The target is ribonuclease VapC from Alphaproteobacteria, possibly a single domain of it: MFVDASALTSILAAEGDAPELLARLQKARVRITSPLAVWETVLAISRILDLEVRHAHEAVEEFLALAEIQVTAVPPEARDHAIDAYDRYGKSRHPASLNFGDCFAYACARIAGVPLLYKGDDFPQTDIETA

The starting binder is a 119-residue nanobody (VHH): EVQLVESGGGLVQPGGSLTLSCAASGFTFSVSLMAWYRQAPGKKRELVAGITSSGSTFYMDSVKGRFTISRDNAKNSVYLQMNSLRAEDTAVYYCATIGWSGDLLLFVWGQGTLVTVSS

In silico complex, binder last:
């Protein structure tokens, strides 16, 4: 599975659906994310939990190691997939309202051929396979 | 099975001190992120402090300088030293982690320990 920043953030901020997201995450044999998803998660955690960015970064990295989530490269072809995702589902273009980070999560999951783990109502309105 | 058992709560006067303890079992403690949360009546649960496996610490702003989180990997324990306690620190305090129990990755809370700050 590809783990989106929205799922990582929910788990690390101990939001109400964190137990359900963990239950779904553990079912996968292979777990990946991207440098972009990590970046988004660190900034979100820093803001939500009122932490210094470097401390939020350390907490995120420890969770990735604990949950055996690999950070994989964003390949050059991801730009084509992300642009197409924005054209089809982007903010101001579609009810899914995908932003920059969402479009790259979509692209990385499609390129890897894996389902996406996320929180919220944006991705369900797309054709992405849910993890 | 992952278990967290908090202890050390009680009644204390404003300005007083208290040490909370959390005994952990059923997971690899030395590689775990540990945290203390609290919940006052009618309030949402909030992060108080956390400690990484490498010993780096982080705190919510209202407790910085008053509370200290620490860990003892040899005893599988996490501590919260609370100094200069205030009435607004009154809450049930929970130890928390995310850990493997066999092949299950679980978000685990302790049962909680009550801290009451009152004159």
């Amino acid at each position: 599975m590809f783990v989106d920043a929205s799922a990582l953030t929910s788990i690390l901020a101990a939001e109400g659906d964190a137990p359900e997201l963990l239950a779904r995450l553990q079912k996968a044999r292979v777990r990946i994310t991207s440098p972009l998803a990590v970046w988004e998660t660190v900034l979100a955690i820093s803001r939500i939990l009122d932490l210094e960015v470097r401390h939020a970064h350390e907490a995120v990295e420890e969770f990735l190691a604990l949950a055996e989530i690999q950070v994989t490269a964003v390949p050059p072809e991801a730009r084509d997939h992300a642009i197409d995702a924005y054209d089809r589902y982007g903010k101001s273009r579609h009810p899914a309202s995908l932003n920059f980070g969402d479009c790259f999560a979509y692209a990385c999951a499609r390129i890897a051929g894996v389902p996406l783990l996320y929180k919220g109502d944006d991705f369900p309105q797309t054709d992405i396979e849910t993890a | 099975e992952v278990q967290l058992v908090e202890s050390g709560g009680g009644l204390v006067q404003p300005g007083g001190s208290l040490t909370l303890s959390c005994a952990a079992s059923g997971f690899t403690f030395s590689v775990s992120l540990m945290a203390w949360y609290r919940q006052a009546p009618g309030k949402k649960r909030e992060l108080v402090a956390g400690i990484t496996s490498s010993g780096s610490t982080f705190y919510m702003d209202s407790v910085k300088g008053r509370f200290t989180i620490s860990r003892d990997n040899a005893k599988n324990s996490v501590y919260l030293q609370m100094n200069s306690l205030r009435a607004e620190d009154t809450a049930v305090y929970y130890c928390a982690t995310i850990g493997w129990s066999g092949d299950l990755l679980l978000f685990v809370w302790g049962q909680g320990t009550l801290v009451t700050v009152s004159s």

The site is mostly helical. The target's Leu22, Phe63 and Leu66 form a hydrophobic patch, which the binder's CDR3 loop covers with Ile98, Leu105 and Phe107. In CDR2, the binder's Phe58 rests on a second patch, made of the target's Leu51, His55 and Ala59. The site also includes several acidic target residues, among them Asp50, Glu62 and Glu68.

Every structure here is computed and every verdict on binding is inferred from those models, with nothing measured. Residues are numbered sequentially along each chain, not by an antibody scheme. Each trial edits the best design so far, called the parent, and is judged against it.

Trial 1. Does F58M, in CDR2, favour or disfavour binding to the target?

Prediction: It disfavours binding, so the parent stays. The binder's Phe58 lies against the target's Leu51, His55 and Ala59. Methionine is also hydrophobic, though more flexible, and may fit less well in this particular parent. The variant cannot be placed on the target with confidence, so there are no new contacts to check that idea against.

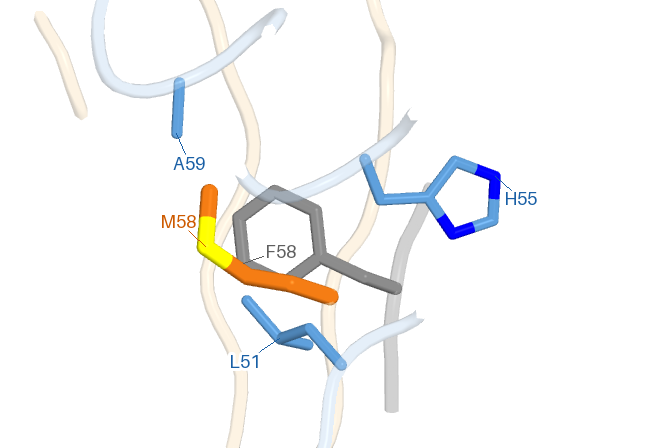
F58M beside the target's Leu51, His55 and Ala59, with the old side chain in gray, the new one in orange and target residues in blue. Only one of the repeated predictions is pictured each time, with dashes for its possible hydrogen bonds; the text follows the consensus of the predictions, so the two can differ.

Trial 2. What does F58L+L105N, spanning CDR2 and CDR3, do to binding?

Prediction: It severely impairs binding, and no reliable pose emerges. The binder's Leu105 nestles among the target's Leu22, Leu66 and Ala67, where a polar asparagine would probably be costly to bury. Position 58 loses its ring at the same time, so the blame cannot be divided.

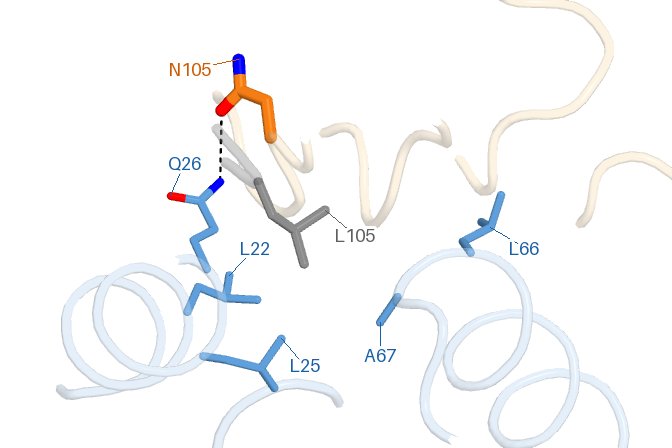
L105N among the target's Leu22, Leu25, Gln26, Leu66 and Ala67.

Trial 3. Does G99Y+D103Q, both in CDR3, weaken or strengthen binding?

Prediction: It weakens binding greatly. In the parent, the binder's Gly99 only grazes the target's Leu66, and its Asp103 hardly reaches the target's Gln26. Such faint contacts do not explain why the variant lacks a dependable pose. A changed loop shape is one possibility.

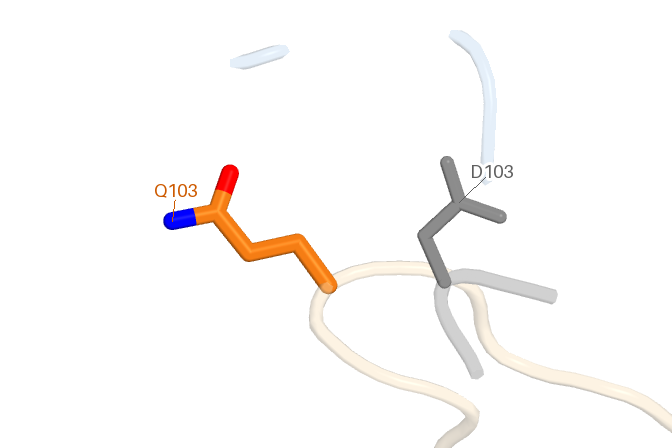
D103Q, with no target residue close enough to draw.

Trial 4. Would dropping the CDR2 edit F58T from the panel mean missing a better binder?

Prediction: No, expected binding declines sharply, and the binder's placement becomes uncertain. Threonine is short, branched and partly polar, so it probably cannot cover the target's Leu51, His55 and Ala59 as a longer hydrophobic side chain can.

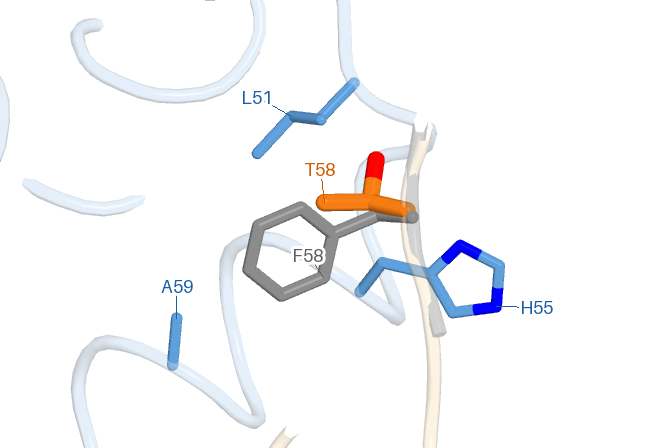
F58T laid onto the parent's pose, with the target's Leu51, His55 and Ala59.

Trial 5. Is G99S, in CDR3, an upgrade over the parent?

Prediction: No, it's a downgrade, with no trustworthy pose. The binder's Gly99 merely brushes the target's Leu66, so little contact is at stake. Both replacements tried here appear in poorer designs, suggesting that the loop benefits from glycine's small size or backbone freedom.

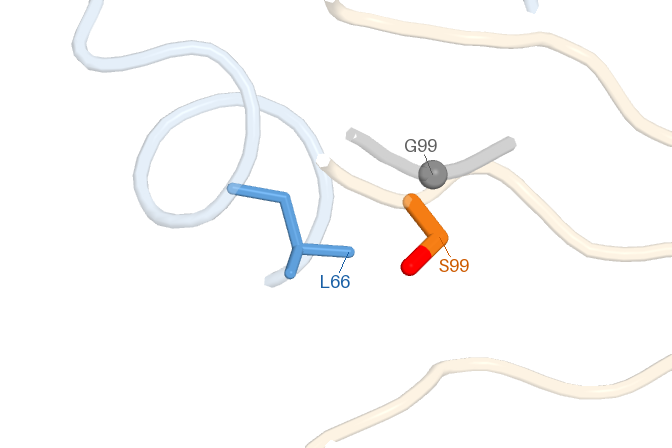
G99S next to the target's Leu66.

Trial 6. Would ordering L105I+F107I, both in CDR3, give a better binder than the parent?

Prediction: No, a far worse one that cannot be confidently positioned. The binder's Leu105 and Phe107 both press on the target's Leu22, with the first also reaching its Leu66 and Ala67, and the second its Ala14. Isoleucine keeps both positions greasy, so shape seems to matter at one or both.

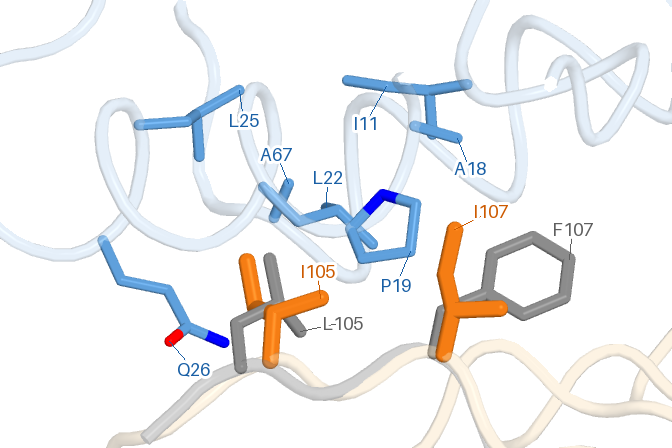
L105I+F107I with the target's Ile11, Ala18, Pro19, Leu22, Leu25, Gln26 and Ala67.

Trial 7. Is binding favoured or disfavoured by W100R, in CDR3?

Prediction: It is favoured, and this design becomes the parent. The binder's Trp100 leans on the target's Leu66 and hydrogen-bonds to its backbone. Arg100 keeps both interactions and also lies against the target's Glu68, forming a salt bridge. That charge pairing plausibly outweighs a contact lost between the binder's Thr52 and the target's Glu62.

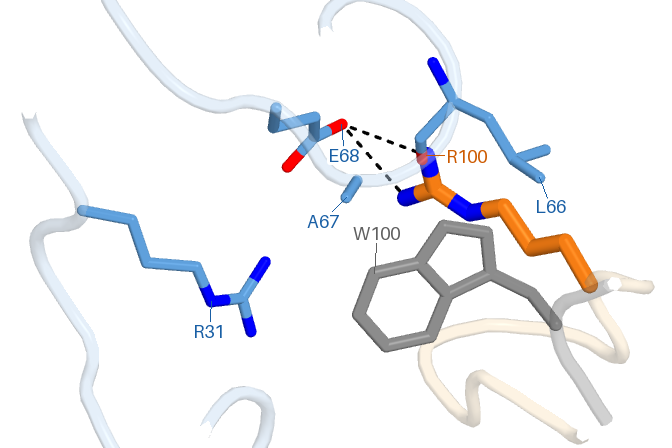
W100R with the target's Arg31, Leu66, Ala67 and Glu68.

Trial 8. What effect does the CDR3 pair R100Q+L105H have on binding?

Prediction: It impairs binding badly, leaving no credible pose. Neutral glutamine cannot keep the salt bridge to the target's Glu68, while histidine brings a polar ring to the patch around the target's Leu22 and Leu66. Either change could be responsible.

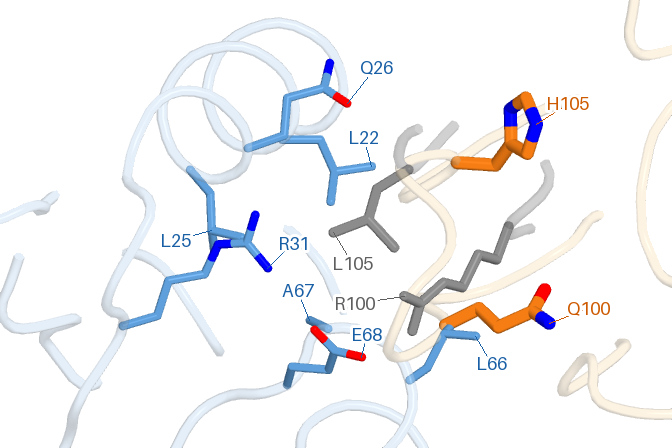
R100Q+L105H laid onto the parent's pose, with the target's Leu22, Leu25, Gln26, Arg31, Leu66, Ala67 and Glu68.

Trial 9. Does R100F, in CDR3, weaken or strengthen binding?

Prediction: It weakens binding by a wide margin, and the pose is unresolved. A phenylalanine side chain can neither pair with the target's Glu68 nor donate a hydrogen bond to the backbone of its Leu66. Arginine and tryptophan both carry donors, which may be why they suit this spot better.

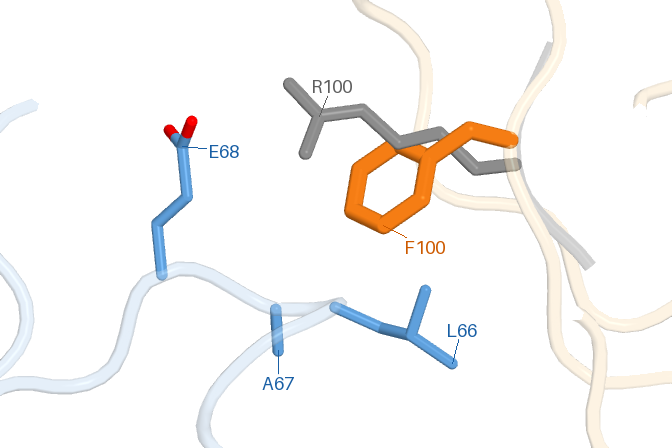
R100F with the target's Leu66, Ala67 and Glu68.

Trial 10. Would skipping L33S+R100W, in CDR1 and CDR3, mean missing a better binder?

Prediction: No, computed binding falls steeply, with no reliable pose. Returning to tryptophan gives up the salt bridge to the target's Glu68, and serine shortens the binder's Leu33, which rests against the target's Glu62. The drop exceeds what W100R gained, hinting that L33S adds a cost of its own.

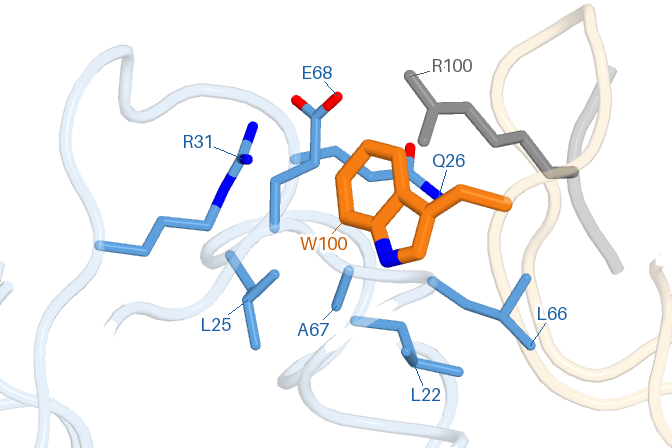
R100W with the target's Leu22, Leu25, Gln26, Arg31, Leu66, Ala67 and Glu68.

Trial 11. Is T57A+I98L, in CDR2 and CDR3, an upgrade over the parent?

Prediction: Yes, it's an upgrade, and both edits join W100R in the parent. The binder's Ile98 contacts the target's Leu22, Phe63 and Leu66. Leucine, which branches farther from the backbone, keeps the first two and trades the third for the target's Ile11. Nearby, the binder's Leu105 gains the target's Leu25, while its Phe107 loses the target's Ala18.

Binder position 57 only skims the target's His55, before and after. A better fit in the hydrophobic patch is therefore a reasonable reading, but neither edit is tested alone.

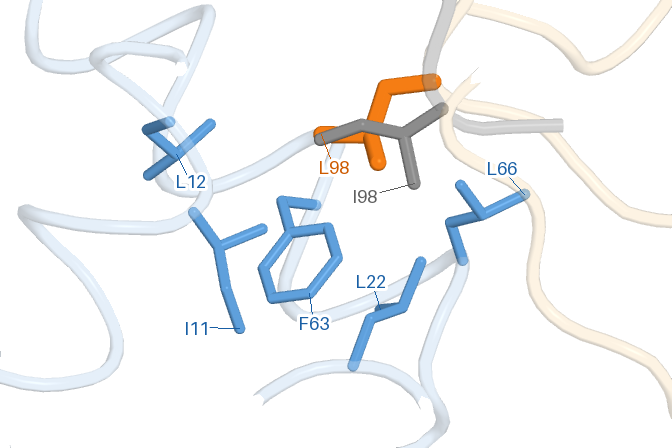
I98L with the target's Ile11, Leu12, Leu22, Phe63 and Leu66.

Trial 12. Would ordering the CDR2 edit F58M on this parent give a better binder?

Prediction: Yes, a better binder, and the edit is carried forward. In this parent, Phe58 touches the target's Leu51 and His55 but no longer its Ala59, whereas Met58 reaches all three. The same edit lost ground in trial 1. Perhaps the intervening edits shift the binder enough that a flexible chain now fits better than a rigid ring.

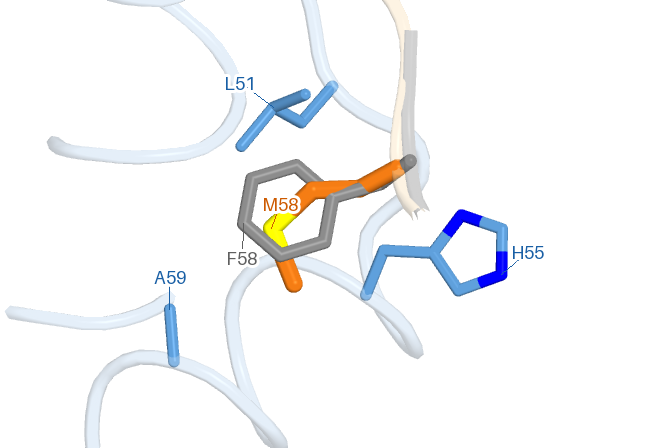
F58M with the target's Leu51, His55 and Ala59.

Trial 13. Does M58N+L105N, in CDR2 and CDR3, favour or disfavour binding?

Prediction: It strongly disfavours binding, and no convincing pose remains. The binder's Met58 covers the patch around the target's Leu51, and its Leu105 meets the target's Leu22, Leu25, Leu66 and Ala67. Small polar amides probably suit these surfaces poorly, though their separate costs are unknown.

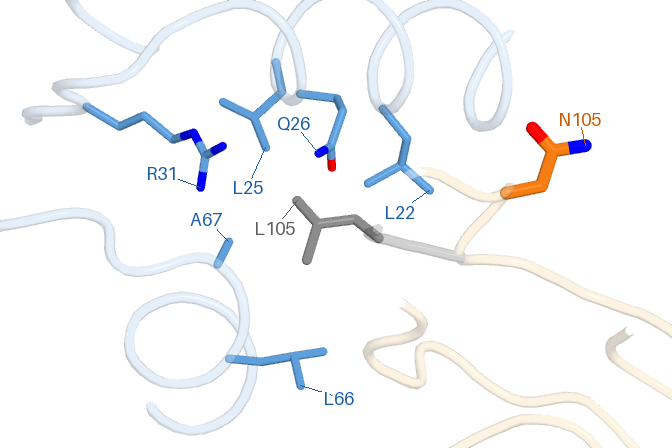
L105N laid onto the parent's pose, with the target's Leu22, Leu25, Gln26, Arg31, Leu66 and Ala67.

Trial 14. What does L104I+F107I, both in CDR3, do to binding?

Prediction: It impairs binding heavily and leaves the pose in doubt. The binder's Leu104 has only a glancing contact with the target's Gln26, whereas its Phe107 sits on the target's Ala14 and Leu22. Losing the ring is a natural suspect, as in trial 6, but both trials include a second edit.

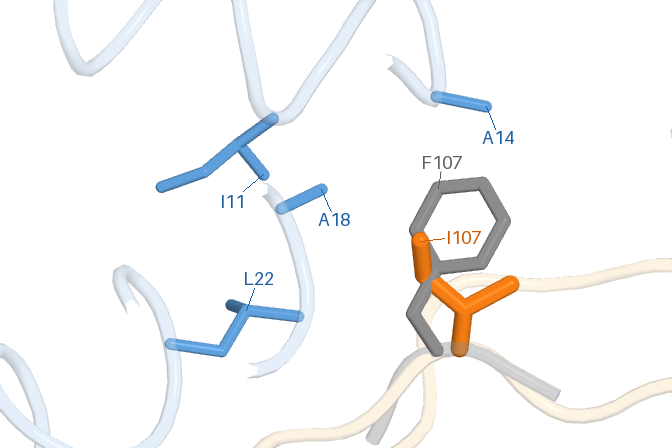
F107I with the target's Ile11, Ala14, Ala18 and Leu22.

Trial 15. Does V31S, in CDR1, weaken or strengthen binding?

Prediction: Neither; it holds about steady, and the parent keeps Val31. Both side chains scarcely reach the target's Glu62 and Leu66, which probably explains the tolerance. Elsewhere, the binder's Leu105 gains packing against the target's Gln26, while its Arg100 comes near the target's like-charged Arg31.

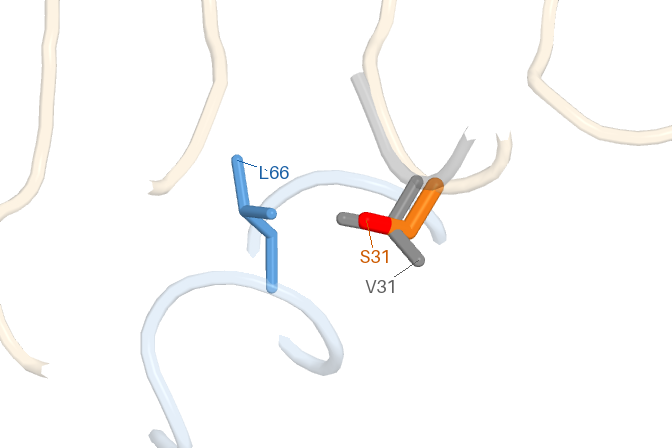
V31S near the target's Leu66.

Trial 16. Would leaving out L33K, in CDR1, mean missing a better binder?

Prediction: No, modelled binding declines drastically, without a dependable pose. The binder's Leu33 lies against the target's Glu62, so lysine might look like a ready salt-bridge partner. But opposite charges need suitable geometry to repay the cost of shedding water, and this position may simply prefer leucine's packing.

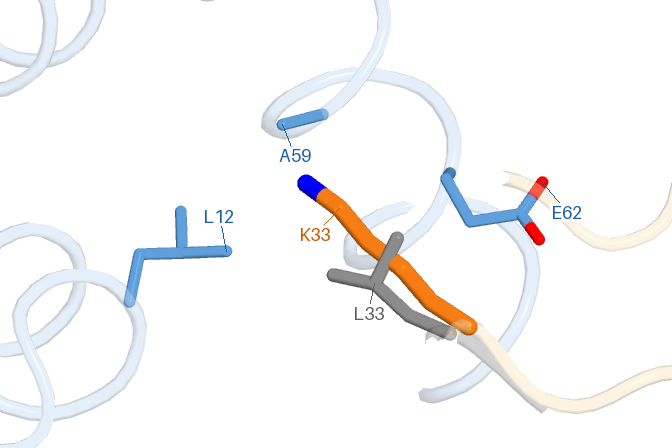
L33K laid onto the parent's pose, with the target's Leu12, Ala59 and Glu62.

Trial 17. Is F107W, in CDR3, an upgrade over the parent?

Prediction: No, it's a large downgrade. The binder's Trp107 keeps phenylalanine's contact with the target's Ala14 and adds a hydrogen bond to the backbone of its Ile11, but loses its Leu22. The binder's Leu98 also parts from the target's Ile11, and its Leu105 from the target's Leu22 and Leu25. The bigger ring seems to pry its neighbours off the patch, at a cost the hydrogen bond cannot cover.

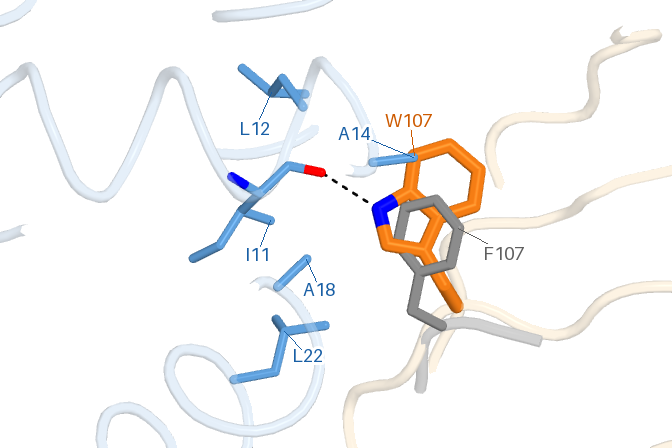
F107W with the target's Ile11, Leu12, Ala14, Ala18 and Leu22.

The best design overall comes from trial 12 and carries T57A+F58M+I98L+W100R: EVQLVESGGGLVQPGGSLTLSCAASGFTFSVSLMAWYRQAPGKKRELVAGITSSGSAMYMDSVKGRFTISRDNAKNSVYLQMNSLRAEDTAVYYCATLGRSGDLLLFVWGQGTLVTVSS

It is predicted to bind far better than the starting nanobody, although confidence in its modelled interface is only moderate.

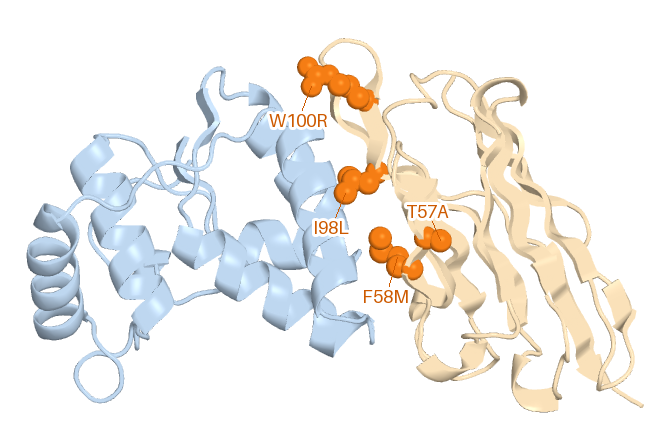
The whole final complex, with the target in pale blue, the binder in pale orange and the side chains that differ from the start as orange spheres.

So what does this target want? The predictions favour a closely fitted hydrophobic CDR3, with the binder's Leu98, Leu105 and Phe107 gathered around the target's Leu22. Beside that cluster they favour arginine at binder position 100, which hydrogen-bonds to the backbone of the target's Leu66 and pairs with its Glu68. Binder position 58 does best with a sizeable hydrophobic side chain over the target's Leu51, His55 and Ala59: phenylalanine in the starting design, methionine in the final one.

Polar contacts, untested by these edits, complete the modelled interface. The binder's Ser53 and Ser56 hydrogen-bond to the target's Glu62 and Glu58 respectively, and its Lys64 forms a salt bridge with the target's Glu52.

On the binder, the predictions argue for keeping Leu33 and Gly99, and against threonine at 58, phenylalanine at 100 or tryptophan at 107. Designs that replace Leu105 or put isoleucine at 107 also fare badly, though always alongside another edit. Above all, the models favour new polar contacts that leave the hydrophobic packing intact.